The problem at this site on an alpha/beta hydrolase from Nocardia was one of mixed chemistry: a nanobody had to cover exposed hydrophobic side chains while satisfying nearby carboxylates and the open backbone of several loops. All structures and binding outcomes here came from computation, with nothing measured in the lab.

Target, possibly one domain of the enzyme: MLALAAATSYTGADDRPDFAAPIYPPTWHEYRVPADAPPLFLCFAAEDPGDGVLEGNLALHRAWRAADAPVELHAYERGGHGFAERAMGLPCDTWMDRYLDWVRMHGF

Starting nanobody: EVQLVESGGGLVQPGGSLRLSCAASGVTSSIIAYGWFRQAPGKGREFVATHIFHGNYQRTNYADSVKGRFTISRDNAGNSVYLQMNSLRAEDTAVYYCLFVLLYRGGGFYAVPYWGQGTQVTVSS

Modelled complex:
């Protein structure tokens, strides 16, 4: 939530984040996507029982794309809520590898 | 406020060694990855080495150009990371930046990268 707020509510170049990387952010809200929105990295597990996680991440990806702003999405089938800090023995375990690949691609 | 400070850069002859250090302060959440990137004049920032750890998952990666010569490590407290650079070459000349990625909680999780301000490494005869 905090990373999304910074990416959507900055007032100029000085407080615009270089990028945002919310991991299975909660509850979808109506966000105003700035025309120069920073690059966004999203990942979640589709089976995540969290309220609004699946629909919220899909909506965020759609909104960033509609604004023609850079966005990457990884939707893992399994992993549950909380895979970011533990090893599940599943493909979602590599989410940080994908994140660092993305950081490398952008040259942040 | 999280701050990263690199040190250990300098001027060194080809074939020499340097050890870079990166000390983190203000860390209030879990570090789940750290690494080193470098930038030579007129070039983009280049991946050098990274280490990922969350739970039992761990992975260390090196750029092909440094594999076998550079080693990434950290202290047991986890707030300092190091890059041991051996058999240095002219093409290793760059500003070296350390990276920490912290994982924050707040209704979910989000990864936040922190970069140091850089330390110059110059390999010259």
């Amino acid at each position: 939530m905090l990373a999304l707020a910074a990416a959507t509510s900055y007032t100029g170049a000085d407080d615009r984040p270089d990028f945002a990387a919310p991991i299975y952010p909660p509850t979808w809200h109506e966000y105003r996507v700035p025309a120069d929105a920073p690059p966004l990295f999203l990942c979640f597990a589709a089976e995540d029982p969290g309220d609004g996680v699946l629909e919220g991440n899909l909506a965020l990806h759609r909104a960033w794309r509609a604004a023609d702003a850079p966005v990457e999405l990884h939707a893992y089938e399994r992993g549950g809520h909380g895979f970011a800090e533990r090893a599940m023995g599943l493909p979602c375990d590599t989410w940080m590898d994908r994140y660092l690949d993305w950081v490398r691609m952008h040259g942040f | 406020e999280v701050q990263l400070v690199e040190s250990g850069g300098g001027l060194v002859q080809p074939g020499g060694s340097l050890r870079l250090s990166c000390a983190a302060s203000g860390v209030t959440s879990s570090i789940i990855a750290y690494g080193w990137f470098r930038q030579a004049p007129g070039k983009g920032r280049e991946f050098v080495a990274t280490h990922i750890f969350h739970g039992n998952y761990q992975r260390t990666n090196y750029a092909d150009s440094v594999k076998g010569r550079f080693t990434i490590s950290r202290d047991n407290a986890g707030n300092s990371v190091y890059l041991q650079m051996n058999s240095l070459r002219a093409e290793d000349t760059a500003v070296y930046y350390c990276l920490f990625v912290l994982l924050y909680r707040g209704g979910g999780f989000y990864a936040v990268p922190y970069w140091g301000q850089g330390t110059q490494v110059t390999v010259s005869s």

Numbering runs sequentially along each chain, without an antibody scheme. Mutations were always in the nanobody, and each variant was built on and compared with the baseline, the best design up to then.

## Variant 1: p.Phe109Tyr/p.Ala111Val

These CDR3 residues made backbone hydrogen bonds to target Ile23 and Ala21, respectively. Phe109 also lay against target Tyr24 and Glu85, and Ala111 against Trp95 and Tyr99. Predicted affinity rose, and this became the baseline. Both backbone bonds survived, while Tyr109 added a hydrogen bond to Glu85. That bond, valine's fuller cover of the aromatics, or both may have helped.

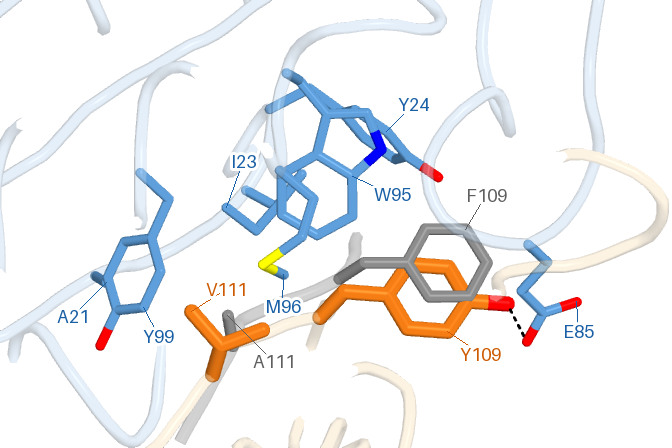
Mutations p.Phe109Tyr/p.Ala111Val near target Ile23, Glu85, Trp95 and Tyr99, with old side chains gray, new ones orange and target residues blue. The close-ups each come from a single predicted structure, whose polar contacts are dashed; the discussion ignores those that don't recur across predictions.

## Variant 2: p.Ile52Thr/p.Val111Ala

Ile52 in CDR2 rested on target Met96, Asp97 and Leu100, and Val111 on Trp95 and Tyr99. The calculation disfavored the pair. Thr52 gained a hydrogen bond to Asp97, but Ala111 lost Trp95. Both mutations removed nonpolar surface, which probably outweighed the new bond.

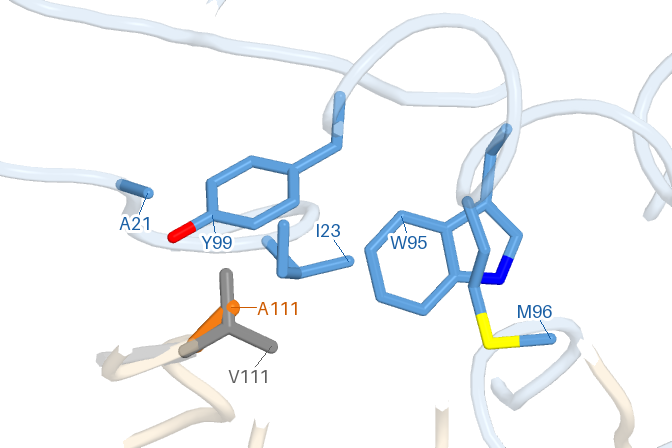
Mutation p.Val111Ala beside target Ala21, Trp95 and Tyr99.

## Variant 3: p.Ile52Leu/p.Tyr110Asp

Ile52 sat on the target helix around Met96, while Tyr110 in CDR3 covered target Leu2 and Ala3. Predicted affinity fell. Leu52 kept the same partners, and Asp110 hydrogen-bonded to the backbone of Leu2 and Ala3 but stopped packing on Leu2. Binder Gly55 also lost its backbone bond to target Glu85. A carboxylate may have been poor cover for this nonpolar patch.

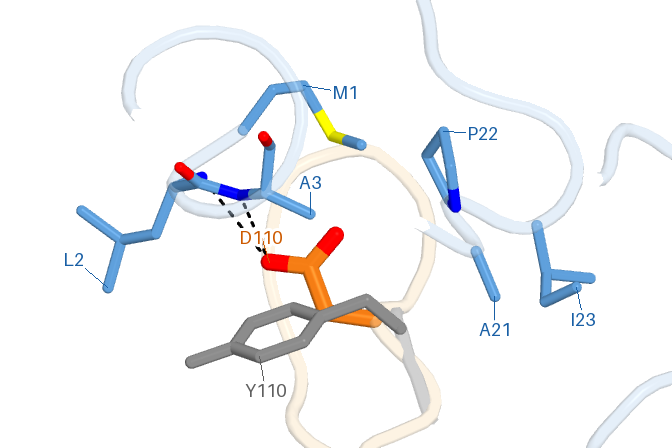
Mutation p.Tyr110Asp beside target Met1, Leu2 and Ala3.

## Variant 4: p.Gly106Asn/p.Tyr110Leu

In CDR3, Gly106 had a backbone hydrogen bond to target Leu2, and Tyr110 touched Leu2 and Ala3. This variant was disfavored by the calculation. Leu110 retained both contacts, but Asn106 only grazed Leu2. The missing backbone bond or the missing ring could have been responsible.

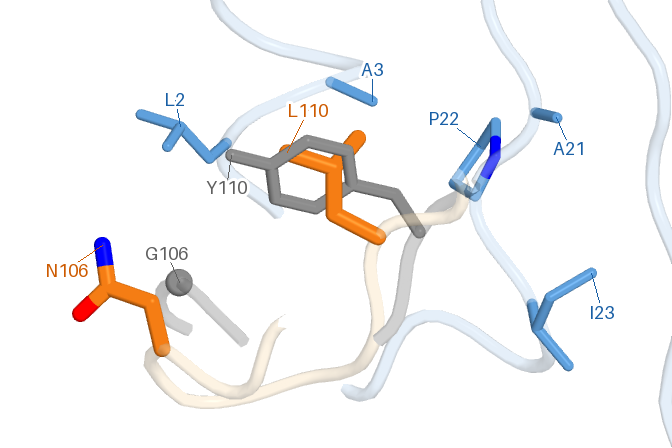
Mutations p.Tyr110Leu/p.Gly106Asn near target Leu2, Ala3 and Pro22.

## Variant 5: p.Tyr57Trp/p.Arg105Thr

Tyr57 in CDR2 lay on target Asp93 and Thr94 and hydrogen-bonded to Asp97; Arg105 in CDR3 formed a salt bridge with target Glu85. Predicted affinity dropped. Trp57 contacted Ala87 instead, and Thr105 found no lasting partner. Losing two interactions with carboxylates was the likely cost.

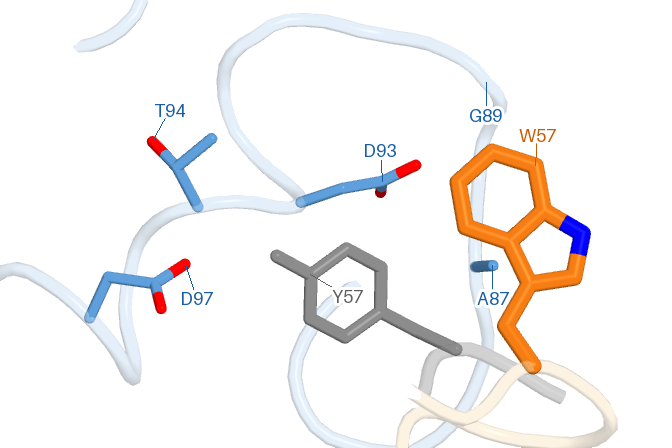
Mutation p.Tyr57Trp near target Ala87, Asp93, Thr94 and Asp97.

## Variant 6: p.His54Asp/p.Tyr110Phe

His54 in CDR2 touched target Asp93 and bonded to its backbone, while Tyr110 covered target Leu2 and Ala3. The calculation preferred the baseline. Asp54 merely brushed the target loop from Ala84 to Ala87, and Phe110 kept only Ala3. An aspartate near target Glu85 and Asp93 was plausibly repelled.

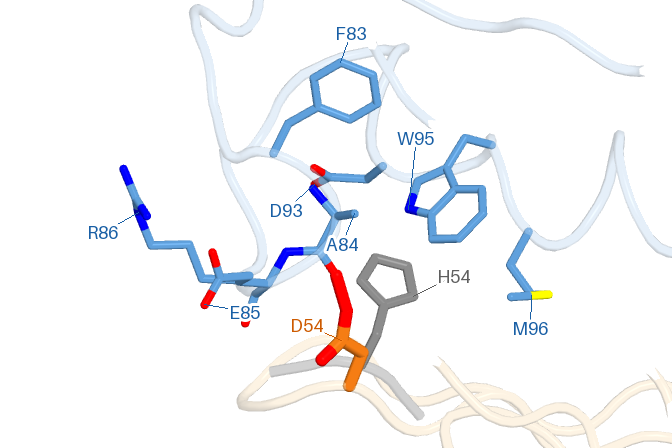
Mutation p.His54Asp near target Ala84, Glu85, Arg86 and Asp93.

## Variant 7: p.Ala33Tyr/p.Asn56Trp

Ala33 in CDR1 touched target Met96, and Asn56 in CDR2 hardly reached target Ala87. Predicted affinity fell sharply. Tyr33 contacted Leu100 and Trp56 settled on Ala87, but framework contacts with target Arg104 and Phe108 were lost. The added bulk may have pushed the nanobody out of position.

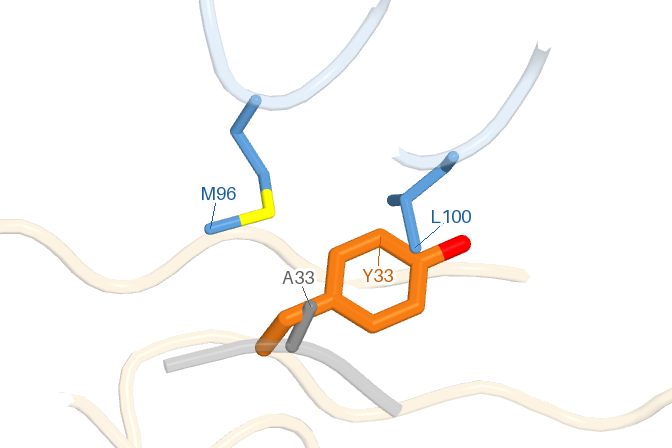
Mutation p.Ala33Tyr beside target Met96 and Leu100.

## Variant 8: p.Thr50Arg/p.Tyr57Arg

Thr50 in CDR2 leaned on target Leu100, and Tyr57 held Asp93, Thr94 and Asp97. The calculation strongly disfavored this variant. Arg50 formed salt bridges with target Asp97 and Asp101, yet Arg57 made only glancing contacts and binder Ile52 lost Asp97. Complementary charge apparently could not replace the fitted ring and its hydrogen bond.

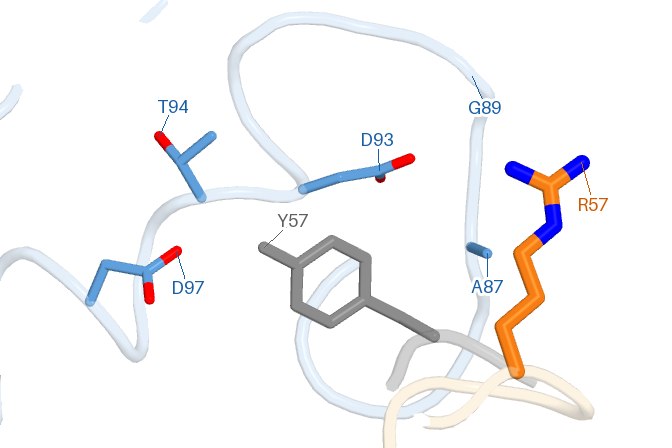
Mutation p.Tyr57Arg near target Ala87, Asp93 and Asp97.

## Variant 9: p.Gly55Leu/p.Val111Tyr

Gly55 in CDR2 made a backbone hydrogen bond with target Glu85, and Val111 nestled against target Trp95 and Tyr99. Predicted affinity fell steeply. No reliable binding arrangement emerged, so contacts could not explain the result. Crowding at either position was a reasonable guess.

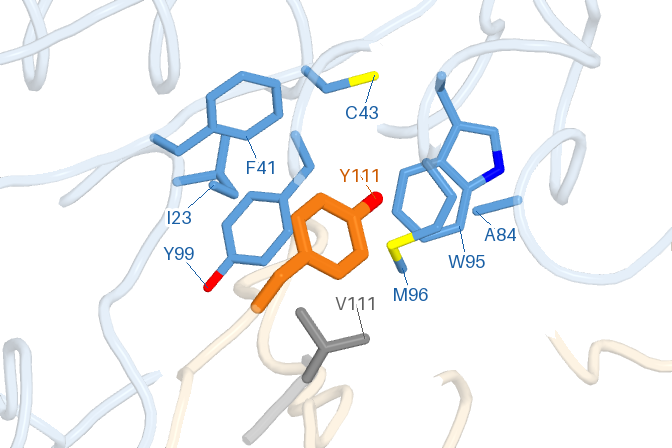
Mutation p.Val111Tyr with target Ile23, Trp95, Met96 and Tyr99.

## Variant 10: p.His54Leu/p.Val111Phe

His54 bonded to the backbone of target Asp93, and Val111 to that of target Ala21, beside Trp95 and Tyr99. This pair was heavily disfavored by the calculation. Again the complex could not be placed with confidence. A ring at 111 may have been too large, although leucine at 54 also removed a hydrogen-bonding side chain.

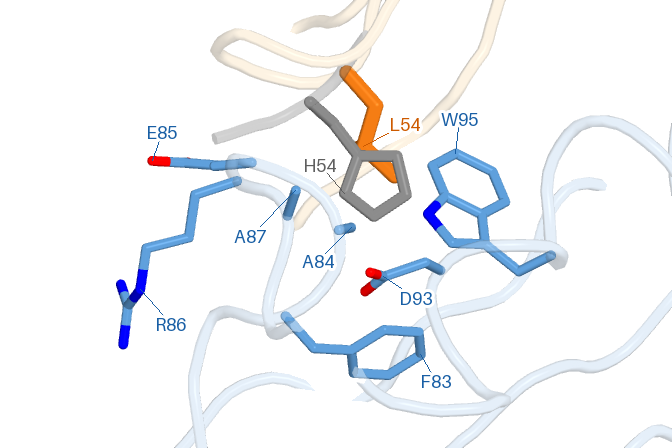
Mutation p.His54Leu near target Ala84, Glu85, Asp93 and Trp95.

## Variant 11: p.Ile52Trp/p.Gly55Phe

Ile52 covered target Met96, Asp97 and Leu100, while Gly55 bonded to the backbone of Glu85. A large fall in predicted affinity followed. Trp52 hydrogen-bonded to Asp97 but left Leu100, and Phe55 lay on Glu85 and Arg86 without the backbone bond. Binder Tyr57 lost its own bond to Asp97, suggesting that the new rings had distorted CDR2.

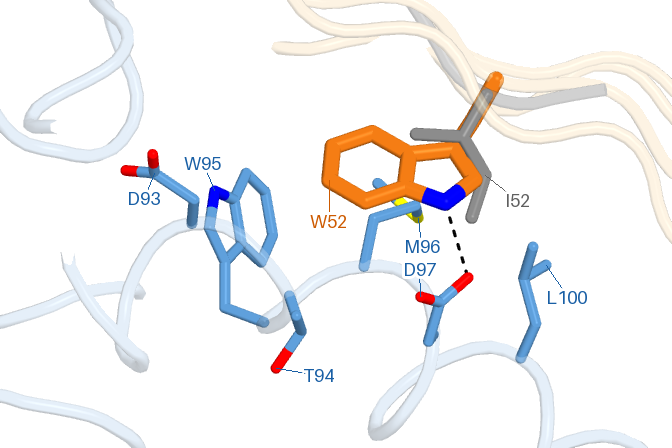
Mutation p.Ile52Trp beside target Thr94, Met96, Asp97 and Leu100.

## Variant 12: p.Asn56Gly/p.Gly108Tyr

Asn56 only skimmed target Ala87, and Gly108 in CDR3 had no stable contact. The calculation favored the pair, making it the new baseline. Tyr108 packed against target Leu2, Leu4, Pro22, Pro25 and Pro26 and hydrogen-bonded to the backbone of Ala3 and Leu4. Filling that nonpolar patch probably helped, since aromatic rings stack well on proline. Gly56 may also have relaxed CDR2, where Gly55 now bonded to the backbone of target Ala87.

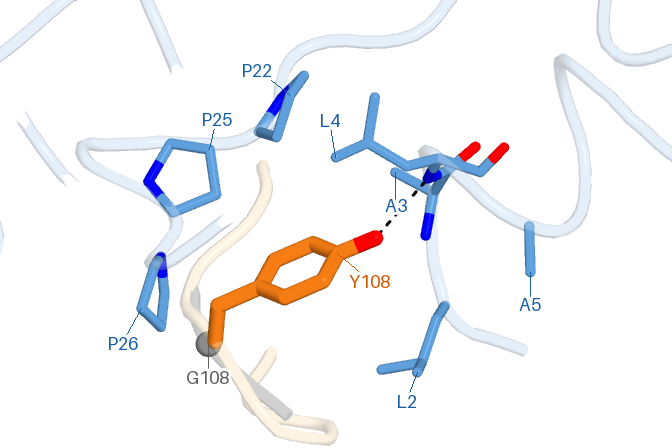
Mutation p.Gly108Tyr among target Leu2, Leu4, Pro22, Pro25 and Pro26.

## Variant 13: p.Ile32Ala/p.Val101Asn

Ile32 in CDR1 touched target Trp95 and Met96, and Val101 in CDR3 touched Met96 and Tyr99. Predicted affinity rose, and both mutations entered the baseline. Ala32 scarcely reached Met96, but Asn101 hydrogen-bonded to Tyr99. Binder Leu103 gained contact with target Trp95, and His54 switched its bonding to the backbone of target Ala84. The new polar partner or the repacking might have explained the gain.

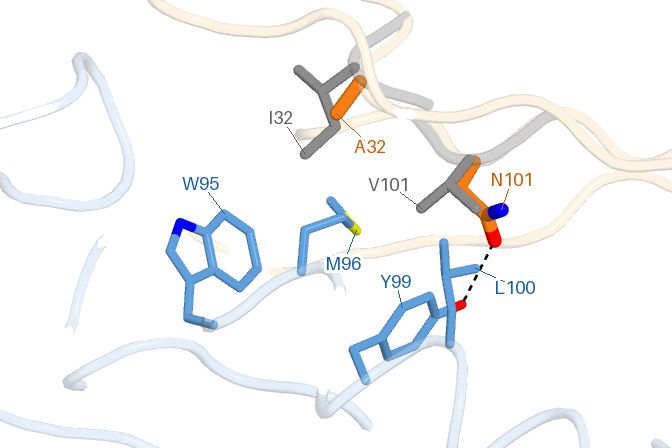
Mutations p.Val101Asn/p.Ile32Ala beside target Trp95, Met96 and Tyr99.

## Variant 14: p.Gly55Ser/p.Tyr109Lys

Gly55 bonded to the backbone of target Ala87; Tyr109 lay across target Ile23, Tyr24, Ala84 and Glu85, hydrogen-bonding to the last. Predicted affinity declined. Ser55 added a bond to the Ala84 backbone and Lys109 a salt bridge to Glu85, but Lys109 and binder Leu103 both lost contact with Ala84. The polar gains may not have repaid the lost packing.

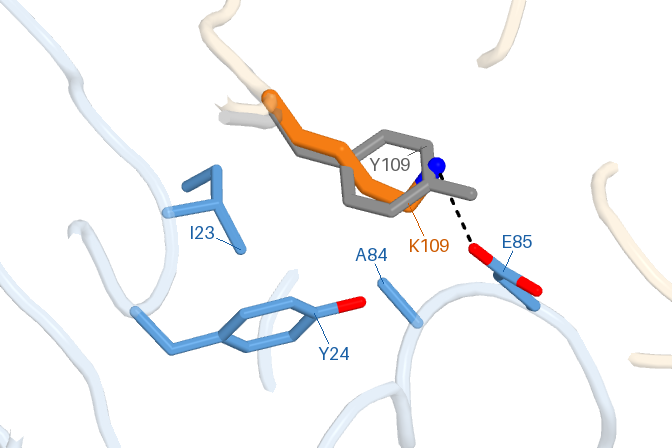
Mutation p.Tyr109Lys beside target Ile23, Tyr24, Ala84 and Glu85.

## Variant 15: p.Arg105Lys/p.Tyr109Trp

Arg105 and Tyr109 both engaged target Glu85, by a salt bridge and a hydrogen bond. Predicted affinity was essentially unchanged, and the baseline stayed. Lys105 made no persistent contact, while Trp109 kept tyrosine's packing partners and hydrogen-bonded to target Tyr24. Either the Glu85 bonds were dispensable or the larger ring compensated.

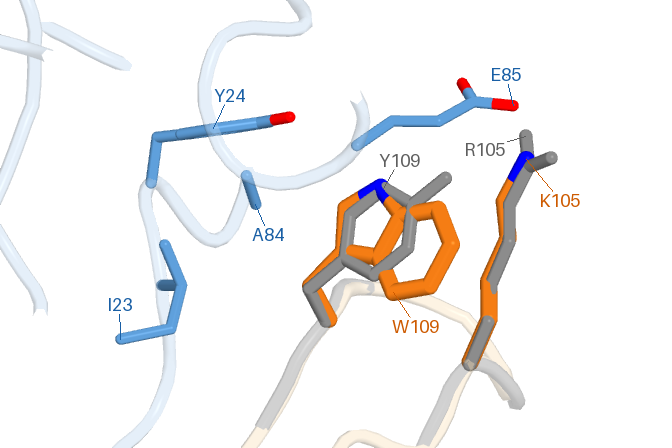
Mutations p.Tyr109Trp/p.Arg105Lys near target Ile23, Tyr24, Ala84 and Glu85.

## Variant 16: p.Tyr110Lys/p.Val111Asp

Tyr110 covered target Leu2 and Ala3, and Val111 now contacted Ile23 as well as Trp95 and Tyr99. The calculation disfavored this variant by a wide margin. It gave no trustworthy complex to inspect, but burying charges against these nonpolar surfaces would likely have been costly.

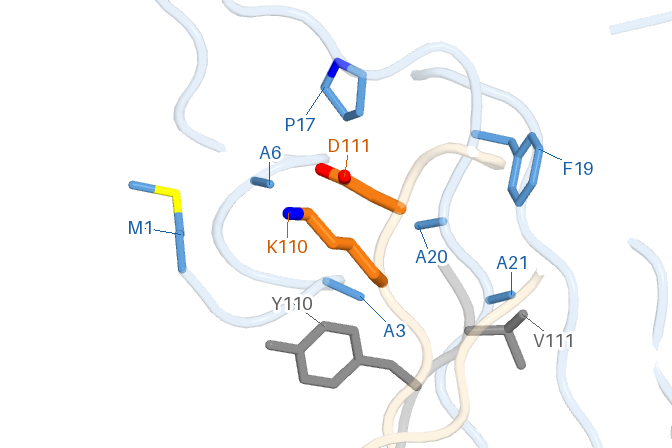
Mutations p.Val111Asp/p.Tyr110Lys, laid onto the earlier design's pose, near target Ala3, Phe19 and Ala21.

## Variant 17: p.Ala32Ser/p.Tyr109Phe

Ala32 was at the edge of contact with target Met96, and Tyr109 spanned Ile23, Tyr24, Ala84 and Glu85. Predicted affinity fell markedly. Ser32 remained peripheral, whereas Phe109 lost the Glu85 hydrogen bond and packing on Ile23 and Ala84. Binder Leu103 also left target Trp95. Looser CDR3 packing may have contributed, though the contacts did not fully explain so large a drop.

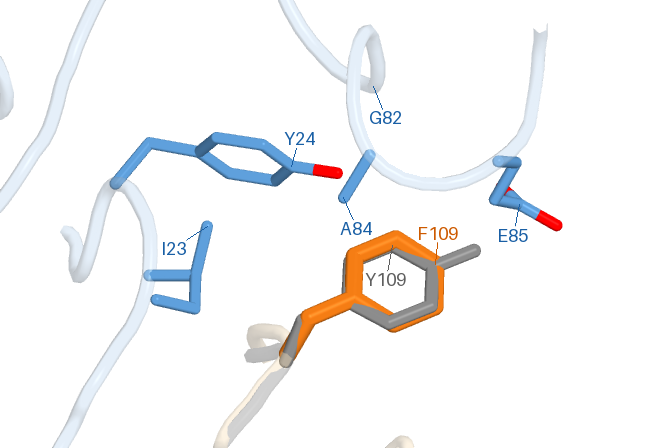
Mutation p.Tyr109Phe beside target Ile23, Tyr24, Ala84 and Glu85.

## The resulting design

Variant 13 was the best overall, carrying p.Ile32Ala/p.Asn56Gly/p.Val101Asn/p.Gly108Tyr/p.Phe109Tyr/p.Ala111Val. The calculation strongly favored it over the start and modelled its interface with confidence.

Final nanobody: EVQLVESGGGLVQPGGSLRLSCAASGVTSSIAAYGWFRQAPGKGREFVATHIFHGGYQRTNYADSVKGRFTISRDNAGNSVYLQMNSLRAEDTAVYYCLFNLLYRGGYYYVVPYWGQGTQVTVSS

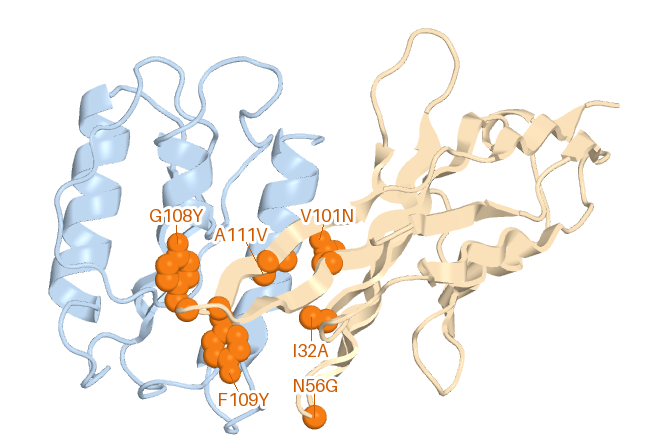
The final complex, with the target pale blue, the binder pale orange and side chains that differ from the start as orange spheres.

Because mutations came in pairs, preferences at single positions remained inferences. The predictions favored a CDR3 that bonded to the backbone of target Ala21 and Ile23 and covered the surrounding nonpolar surface. That meant tyrosine at binder position 108 for the leucine and proline patch, a hydrogen-bonding aromatic at 109, tyrosine at 110 over target Leu2 and Ala3, and compact valine at 111 against target Trp95 and Tyr99. Binder Asn101 supplied a polar partner for Tyr99.

Along the target helix bearing Met96, Asp97 and Leu100, the predictions favored small residues at binder positions 32 and 33, isoleucine at 52 and tyrosine at 57. Beside the target loop from Ala84 to Ala87, they favored binder His54, Gly55 and Gly56. The changes to avoid, by these calculations, were added bulk at 33, 52, 55, 56 or 111, charge at 110 or 111, an acid at 54, and salt bridges gained at the expense of a well-seated aromatic ring.